Designing a minibinder against a barstar domain protein

We start with a helical minibinder of 93 residues, set against a barstar (barnase inhibitor) domain-containing protein from Comamonadaceae. All structures and binding effects here are computed, and none has been measured.

Target sequence: MSYYTRLELSWDDGDYAAGDMTPEAVLLAARPFVVASDWGVEDVLSDLRESAEGNGLDRQGYNRIVAFDLIELIATVSRAYPDVTFYARGVGEEYFDTWARHFRGGAVLWEFGPFDPD

Starting binder: QSFEKLFKKFKKKMGKYNINSSSDRKKMQKEFEKLLKEFELVVLEEEEEDDEDEEDDYEAMRDLFIDFVDYFFDYFLPSEKVRRKSKKKRRKQ

Structure prediction before any mutation:
């Protein structure tokens, strides 16, 4: 059974000493986590590139990967770049599966959802 | 009621909150969660009606919802000017 999520990722890299934060840097930090999670590596990294390029809400991806696993994926990226603030927003196939997180240094600064359906 | 009316009411209500107030931000979040529950109820009511425009209604509702999610969560992002000012802070190291 399929279940897709739309995930958009953005960031504030004003304190990032290495210059501008890039989608390539996001994928680099994410790859070990994706491999360890036993997901389809190339499919997930392709979806993550779309998310990091600002196209994440335009198309679905992350088949059968639940919101909390995606949140942990982005937290892992955030830990790798502690001077960058990351903003994630997710919309699953169910309306209650709508969520957002702000991250810095792997810590959640602000959160919304997802919610359990009644 | 139509989904457009629900979103129009919600947008009007959001305009009355002060985004710099942590109390108002929490109220905005609770209002959006309430809207998700209301939106689900409207979908269930439409499934019970003998409505012949079934498939175009689903896609239109989904598109509207995605646009609205973007609208709502943008309230909680910093401005571009704030991000631009921050980029000049540390260029060495």
């Amino acid at each position: 059974m399929s279940y897709y999520t739309r995930l958009e990722l953005s960031w504030d890299d004003g304190d990032y000493a290495a210059g501008d934060m890039t989608p390539e840097a996001v994928l680099l930090a994410a790859r070990p986590f994706v491999v360890a999670s036993d997901w389809g590596v190339e499919d997930v990294l392709s979806d993550l590139r779309e998310s990091a390029e600002g196209n994440g809400l335009d198309r679905q991806g992350y088949n059968r990967i639940v919101a909390f696993d995606l949140i942990e994926l982005i937290a892992t990226v955030s830990r790798a770049y502690p001077d960058v603030t990351f903003y994630a927003r997710g919309v699953g196939e169910e309306y209650f599966d709508t969520w957002a997180r702000h991250f810095r240094g792997g810590a959640v600064l602000w959160e919304f959802g997802p919610f359990d359906p009644d | 009621q139509s989904f457009e009316k629900l979103f129009k009411k919600f947008k009007k209500k959001m305009g009355k909150y002060n985004i710099n107030s942590s109390s108002d931000r929490k109220k905005m979040q609770k209002e959006f969660e309430k809207l998700l529950k209301e939106f689900e109820l409207v979908v269930l009511e439409e499934e019970e009606e003998d409505d012949e425009d079934e498939e175009d209604d689903y896609e239109a509702m989904r598109d509207l919802f995605i646009d609205f999610v973007d609208y709502f969560f943008d309230y909680f992002l910093p401005s571009e000017k704030v991000r631009r000012k921050s980029k000049k802070k540390r260029r060495k190291q």

The binder sits mainly on its second and third helices. Helix 2 lays F32, L36 and F39 along the target's aromatic residues F112, F115 and Y95. Helix 3 presses F65, I66, V69, F72 and F73 against the target's strands, around V91, T98 and F112, while binder D70 and D74 form salt bridges with target R89. Each mutant changes the working design, the best binder so far, and replaces it only by coming out ahead in the prediction.

1. F39L/V43R is predicted to improve binding. Both positions lie in helix 2 and touch target Y95 before and after. The binder shifts, bringing its L36 against target F96 and its L77 against target W110. A smaller leucine and arginine's long stem may fit around the Y95 ring more comfortably, though their effects cannot be separated. This becomes the working design.

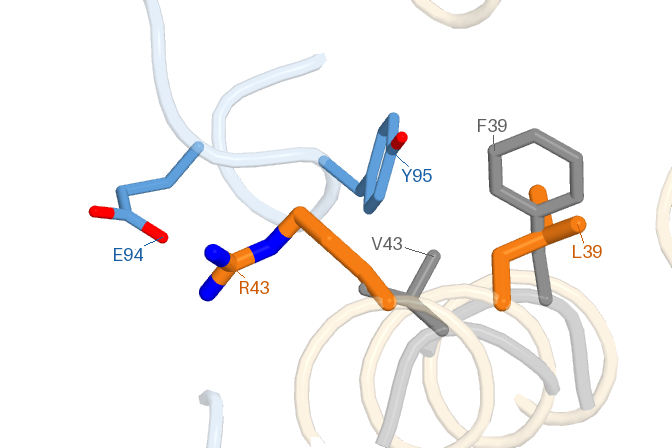
Binder changes V43R and F39L beside target E94 and Y95, with old side chains gray, new ones orange and target residues blue. Throughout, dashed lines are the polar contacts of just the one model drawn; the text goes by what most predictions agree on, which may be fewer bonds.

2. L36N/F73L is predicted to destabilize the complex severely. In helix 2, L36 lies against target Y95, F96 and F115; in helix 3, F73 spans target R89, T98, W99, A100 and F112. The mutant has no reliable placement on the target. A polar amide and a smaller hydrophobe probably cover these surfaces poorly.

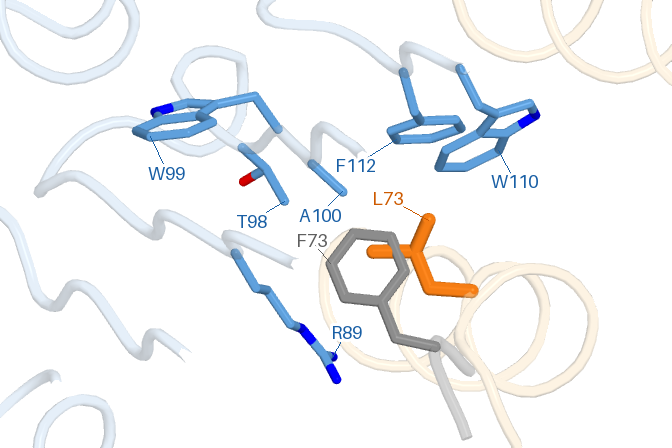
F73L with target R89, T98, W99, A100, W110 and F112.

3. With F65Y/L77R, predicted affinity falls. In helix 3, Y65 keeps its contacts with target V91 and Y95 and adds hydrogen bonds to T98 and the Y95 backbone. But loop residue 77 trades target W110 for a place near the like-charged R89, and as the binder shifts, its E80 loses a salt bridge to R89. Repulsion may outweigh the new bonds.

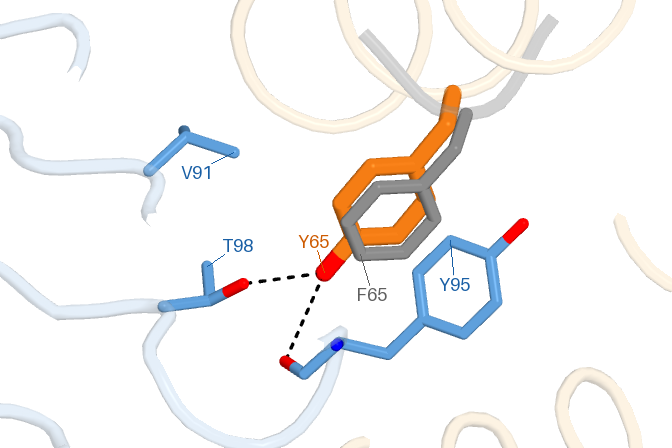
F65Y with target V91, Y95 and T98.

4. F7Y/R83F comes out ahead in the prediction. Position 7, in helix 1, makes no lasting target contact with either side chain. In helix 4, R83 gives up a salt bridge with target D12, and F83 rests against target W11, D12 and Y87. That broader aromatic contact is the likelier source of the gain, although it is not tested alone. Both changes join the working design.

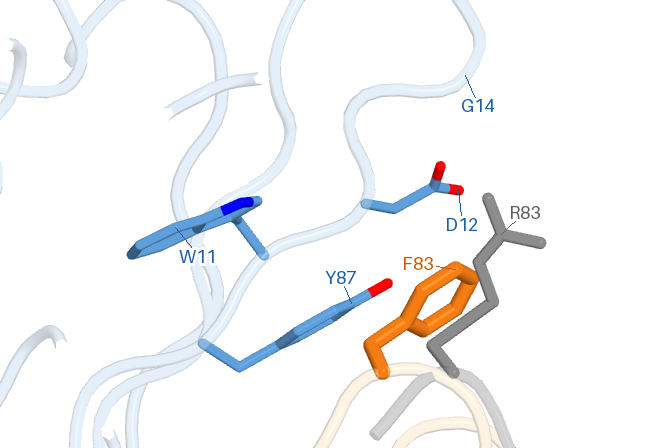
R83F with target W11, D12, G14 and Y87.

5. The predicted effect of L39F/D63E is strongly negative. The restored phenylalanine still touches target Y95, and in helix 3, E63 gains a salt bridge to target R6 where aspartate had no regular partner. Elsewhere, binder F83 loses target W11. The ring at 39 may be too bulky here, but the contacts do not explain so large a drop.

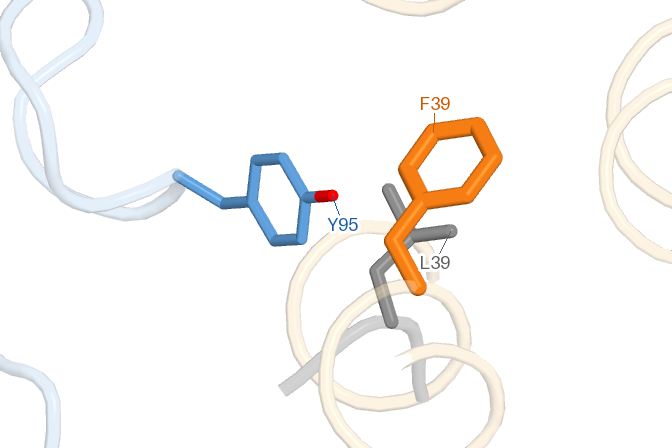
L39F with target Y95.

6. L39Q/F72Y is predicted to impair binding badly. L39 normally meets target Y95, and F72, in helix 3, meets target F112; the mutant yields no dependable bound structure. Both changes put polar groups into hydrophobic contacts, where shedding water without finding a hydrogen-bond partner could be costly.

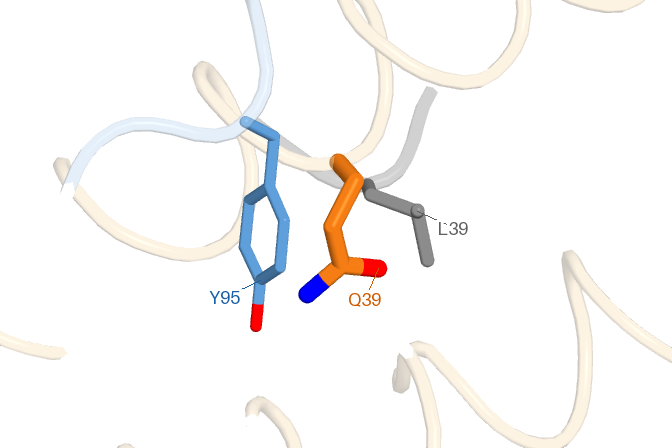
L39Q with target Y95.

7. R62F/S86K comes out behind in the prediction. In helix 3, R62 hydrogen-bonds to the backbone of target G92, despite lying near target R6. F62 loses that bond but spreads over target V91, E93, E94 and Y95. Loop residue 86, previously unengaged, gains a salt bridge to target E8, and the binder shifts. The lost backbone bond may matter more than these additions.

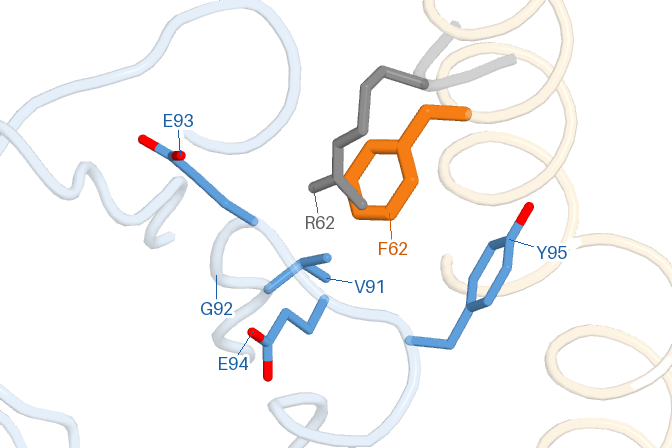
R62F with target V91, G92, E93, E94 and Y95.

8. Predicted affinity drops with I19P/E33K. Loop position 19 has no persistent target contact either way. In helix 2, K33 stays against target F115 and adds a hydrogen bond to the backbone of target D116, while binder R62 loses target E93. The contacts offer no clear cause; proline might strain the binder's own loop.

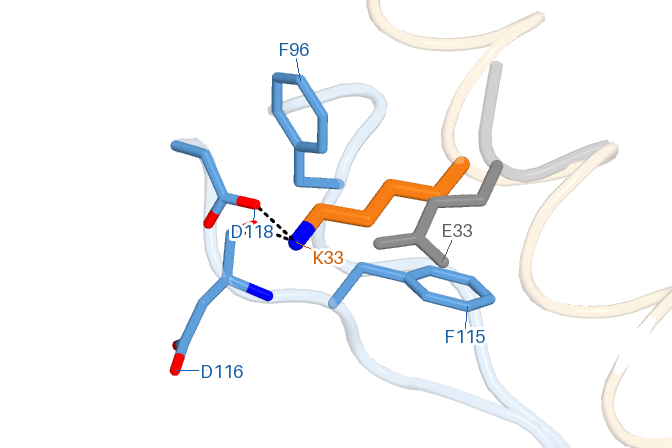
E33K with target F96, F115, D116 and D118.

9. R43E/E80G is predicted to destabilize the complex. E43 still touches target Y95, but brings negative charge toward an acidic loop. In helix 4, E80 lies against target Y87, forms a salt bridge with R89 and hydrogen-bonds to H102. Glycine does none of this, and binder R84 also loses its bridge to target E8. Dismantling this polar network is a plausible cause.

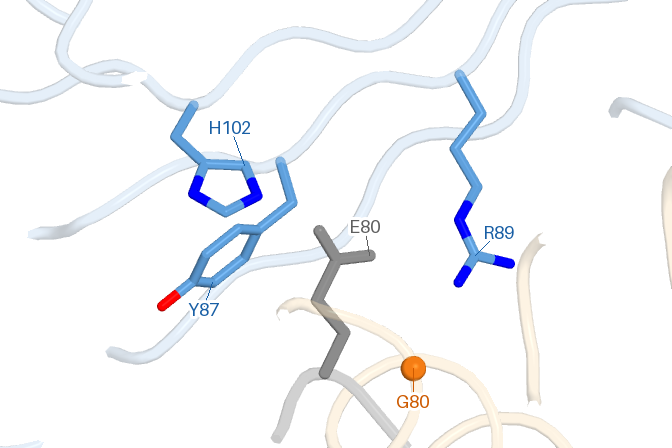
E80G with target Y87, R89 and H102.

10. For F32I/R62K, the predicted effect is sharply negative. F32, in helix 2, reaches target T98, F112 and F115, and R62 bonds to the target G92 backbone. The mutant cannot be placed with confidence. Isoleucine lacks the ring's breadth, and lysine keeps arginine's charge without its hydrogen-bonding geometry, so either could be responsible.

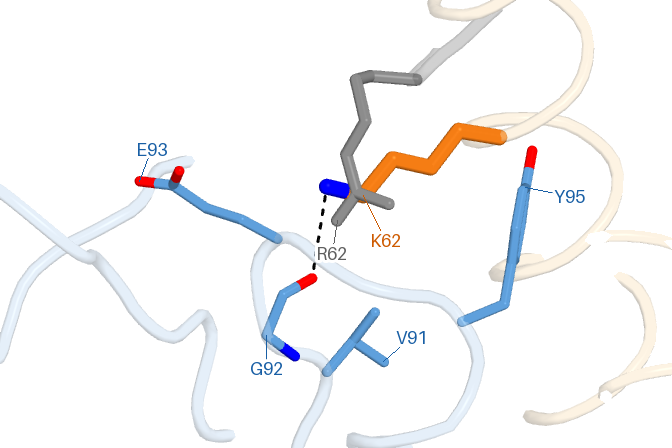
R62K with target V91, G92, E93 and Y95.

11. F72I/E80G falls far behind in the prediction. I72 no longer holds target F112, G80 again loses target Y87, R89 and H102, and binder F32 lets go of target F115. The drop exceeds that of mutant 9, which shares E80G, suggesting that the ring at 72 matters.

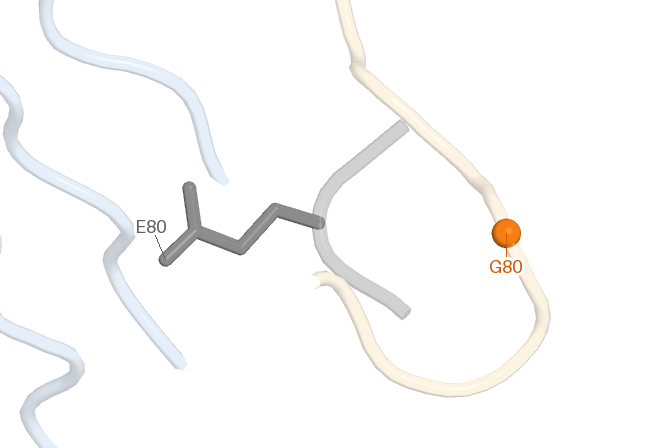
E80G with the old binder laid onto the new pose and no target residue near enough to draw.

12. R84H/K85E is predicted to impair binding. In the loop after helix 4, R84 forms a salt bridge with target E8 and lies along target R89 despite their like charges. K85 only grazes target P23, A52 and E53. Neither replacement keeps a regular contact, and histidine probably lacks the reach and charge to pair with E8.

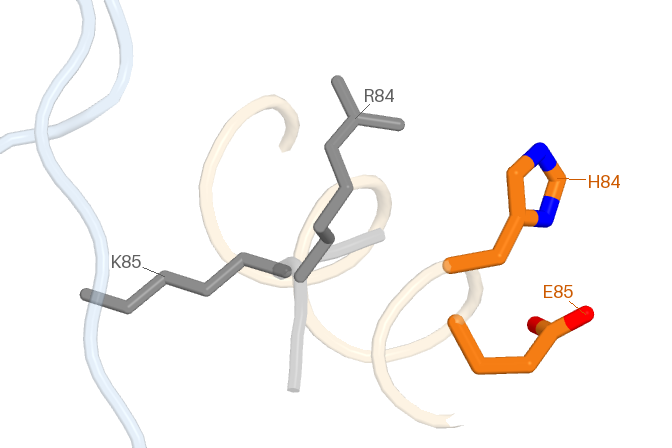
R84H and K85E with the old binder laid onto the new pose and no target residue near enough to draw.

13. With D74Y/R90I, predicted affinity falls steeply. In helix 3, a salt bridge to target R89 gives way to a glancing tyrosine contact. Loop residue 90 leaves target D58 and merely brushes target E53 and G54. The binder shifts, and its E80 loses its bonds to target R89 and H102. Stripping acidic partners from R89 likely contributes.

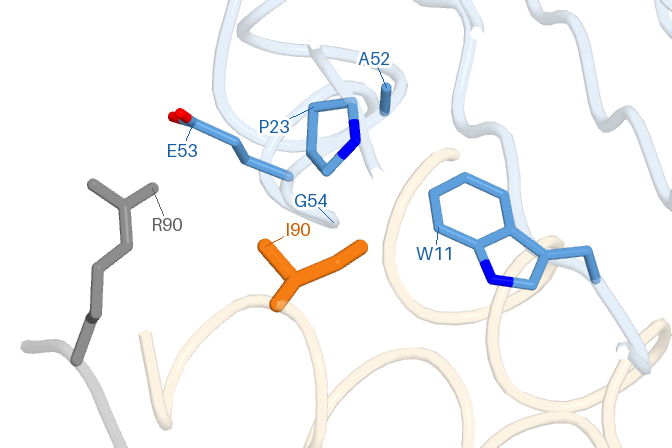
R90I with target W11, P23, A52, E53 and G54, the old binder laid onto the new pose.

14. E80L/R90K is predicted to destabilize the complex greatly. L80 only skims target Y87 and H102 and cannot pair with R89. K90 keeps a positive charge but loses target D58, and binder F76 loses target W110. A hydrophobe of similar size seems a poor substitute for glutamate, though the lysine may share the cost.

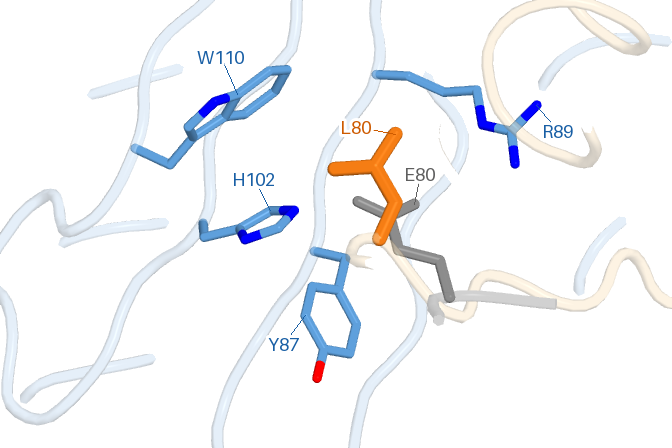
E80L with target Y87, R89, H102 and W110.

15. The predicted effect of F72I/R84I is heavily negative. I72 loses target F112, and I84 loses target E8 and R89. The binder shifts, and although its L36 now reaches F112, its F32 leaves target T98 and F115. Removing the ring at 72 may unsettle the neighboring aromatic contacts too.

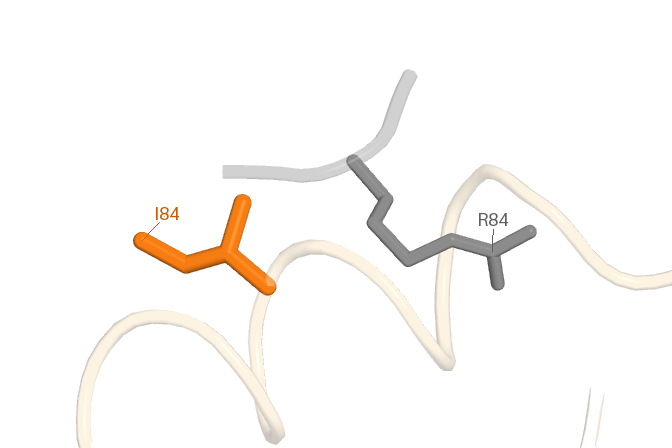
R84I with the old binder laid onto the new pose and no target residue near enough to draw.

16. F32V/R84W comes out far behind in the prediction, with no trustworthy bound arrangement. Valine is probably too small to span target T98, F112 and F115 as F32 does, and tryptophan cannot replace the salt bridge to target E8. As in mutant 10, losing the ring at 32 accompanies the loss of a defined interface.

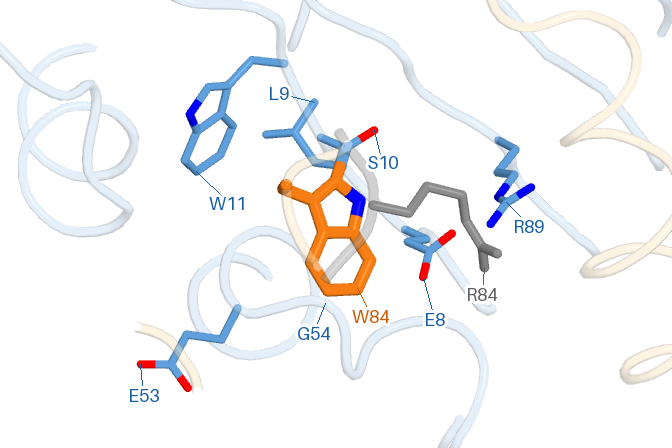
R84W with target E8, L9, S10, W11, E53, G54 and R89.

17. I66V/F72L is predicted to impair binding severely. In helix 3, V66 keeps target R6 but exchanges target V91 for L57. L72 fails to hold target F112, and in the shifted pose binder F32 again loses target T98 and F115. Leucine appears no better than isoleucine at standing in for the ring.

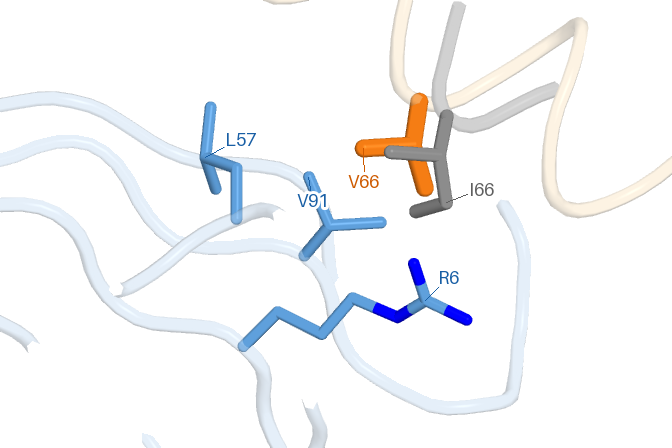
I66V with target R6, L57 and V91.

18. Predicted affinity declines with E33F/E80N. F33 keeps target F115 and adds F96, but N80, shorter and uncharged, loses target Y87, R89 and H102. The binder shifts, and its F83 leaves target W11 and D12. Any gain along helix 2 seems insufficient to offset the losses at helix 4.

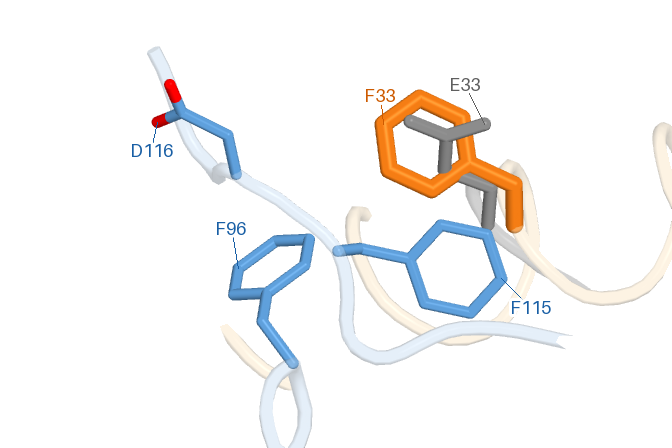
E33F with target F96, F115 and D116.

19. E80F/F83S is predicted to destabilize the complex. F80 retains target Y87 but has no bonds to R89 or H102. S83 makes only faint contact with target S10 and W11, where phenylalanine covered W11, D12 and Y87. A ring at 80 apparently cannot make up for losing both the acid and the ring at 83.

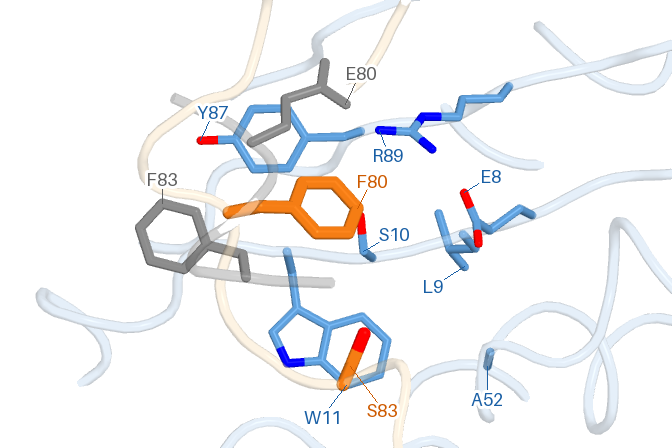
E80F and F83S with target E8, L9, S10, W11, A52, Y87 and R89.

The best design overall is mutant 4, which carries F7Y/F39L/V43R/R83F. It is predicted to bind far better than the start, with a confidently modelled interface.

Final binder: QSFEKLYKKFKKKMGKYNINSSSDRKKMQKEFEKLLKELELVRLEEEEEDDEDEEDDYEAMRDLFIDFVDYFFDYFLPSEKVFRKSKKKRRKQ

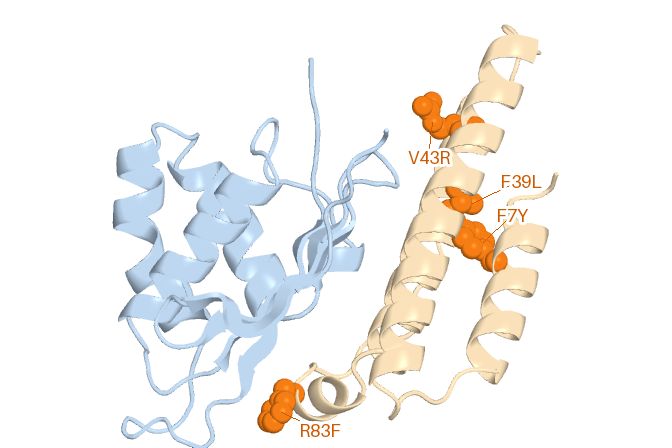
The whole final complex, with the target pale blue, the binder pale orange and side chains that differ from the start shown as orange spheres.

What does this target want? Since the changes come in pairs, each single preference is an inference. The predictions favor a broad hydrophobic face over target Y95, F96, T98, F112 and F115, carried by binder F32, L36, F72 and F73 and supported by F65, I66 and V69. They favor leucine at 39 with arginine at 43 beside target Y95, and phenylalanine at 83 against target W11 and Y87.

Around that face, the predictions favor specific polar partners: binder D70, D74 and especially E80 for target R89, with E80 also bonding to target H102. Arginine is preferred at 62 for the target G92 backbone, at 84 for target E8, and at 90 near target D58.

They disfavor shrinking the rings at 32, 72 or 73, adding polar groups at 36, 39 or 72, placing a positive charge at 77 near target R89, and replacing E80 with an uncharged residue. An added salt bridge or hydrogen bond is no guarantee either, as several mutants gain one and still come out behind in the prediction.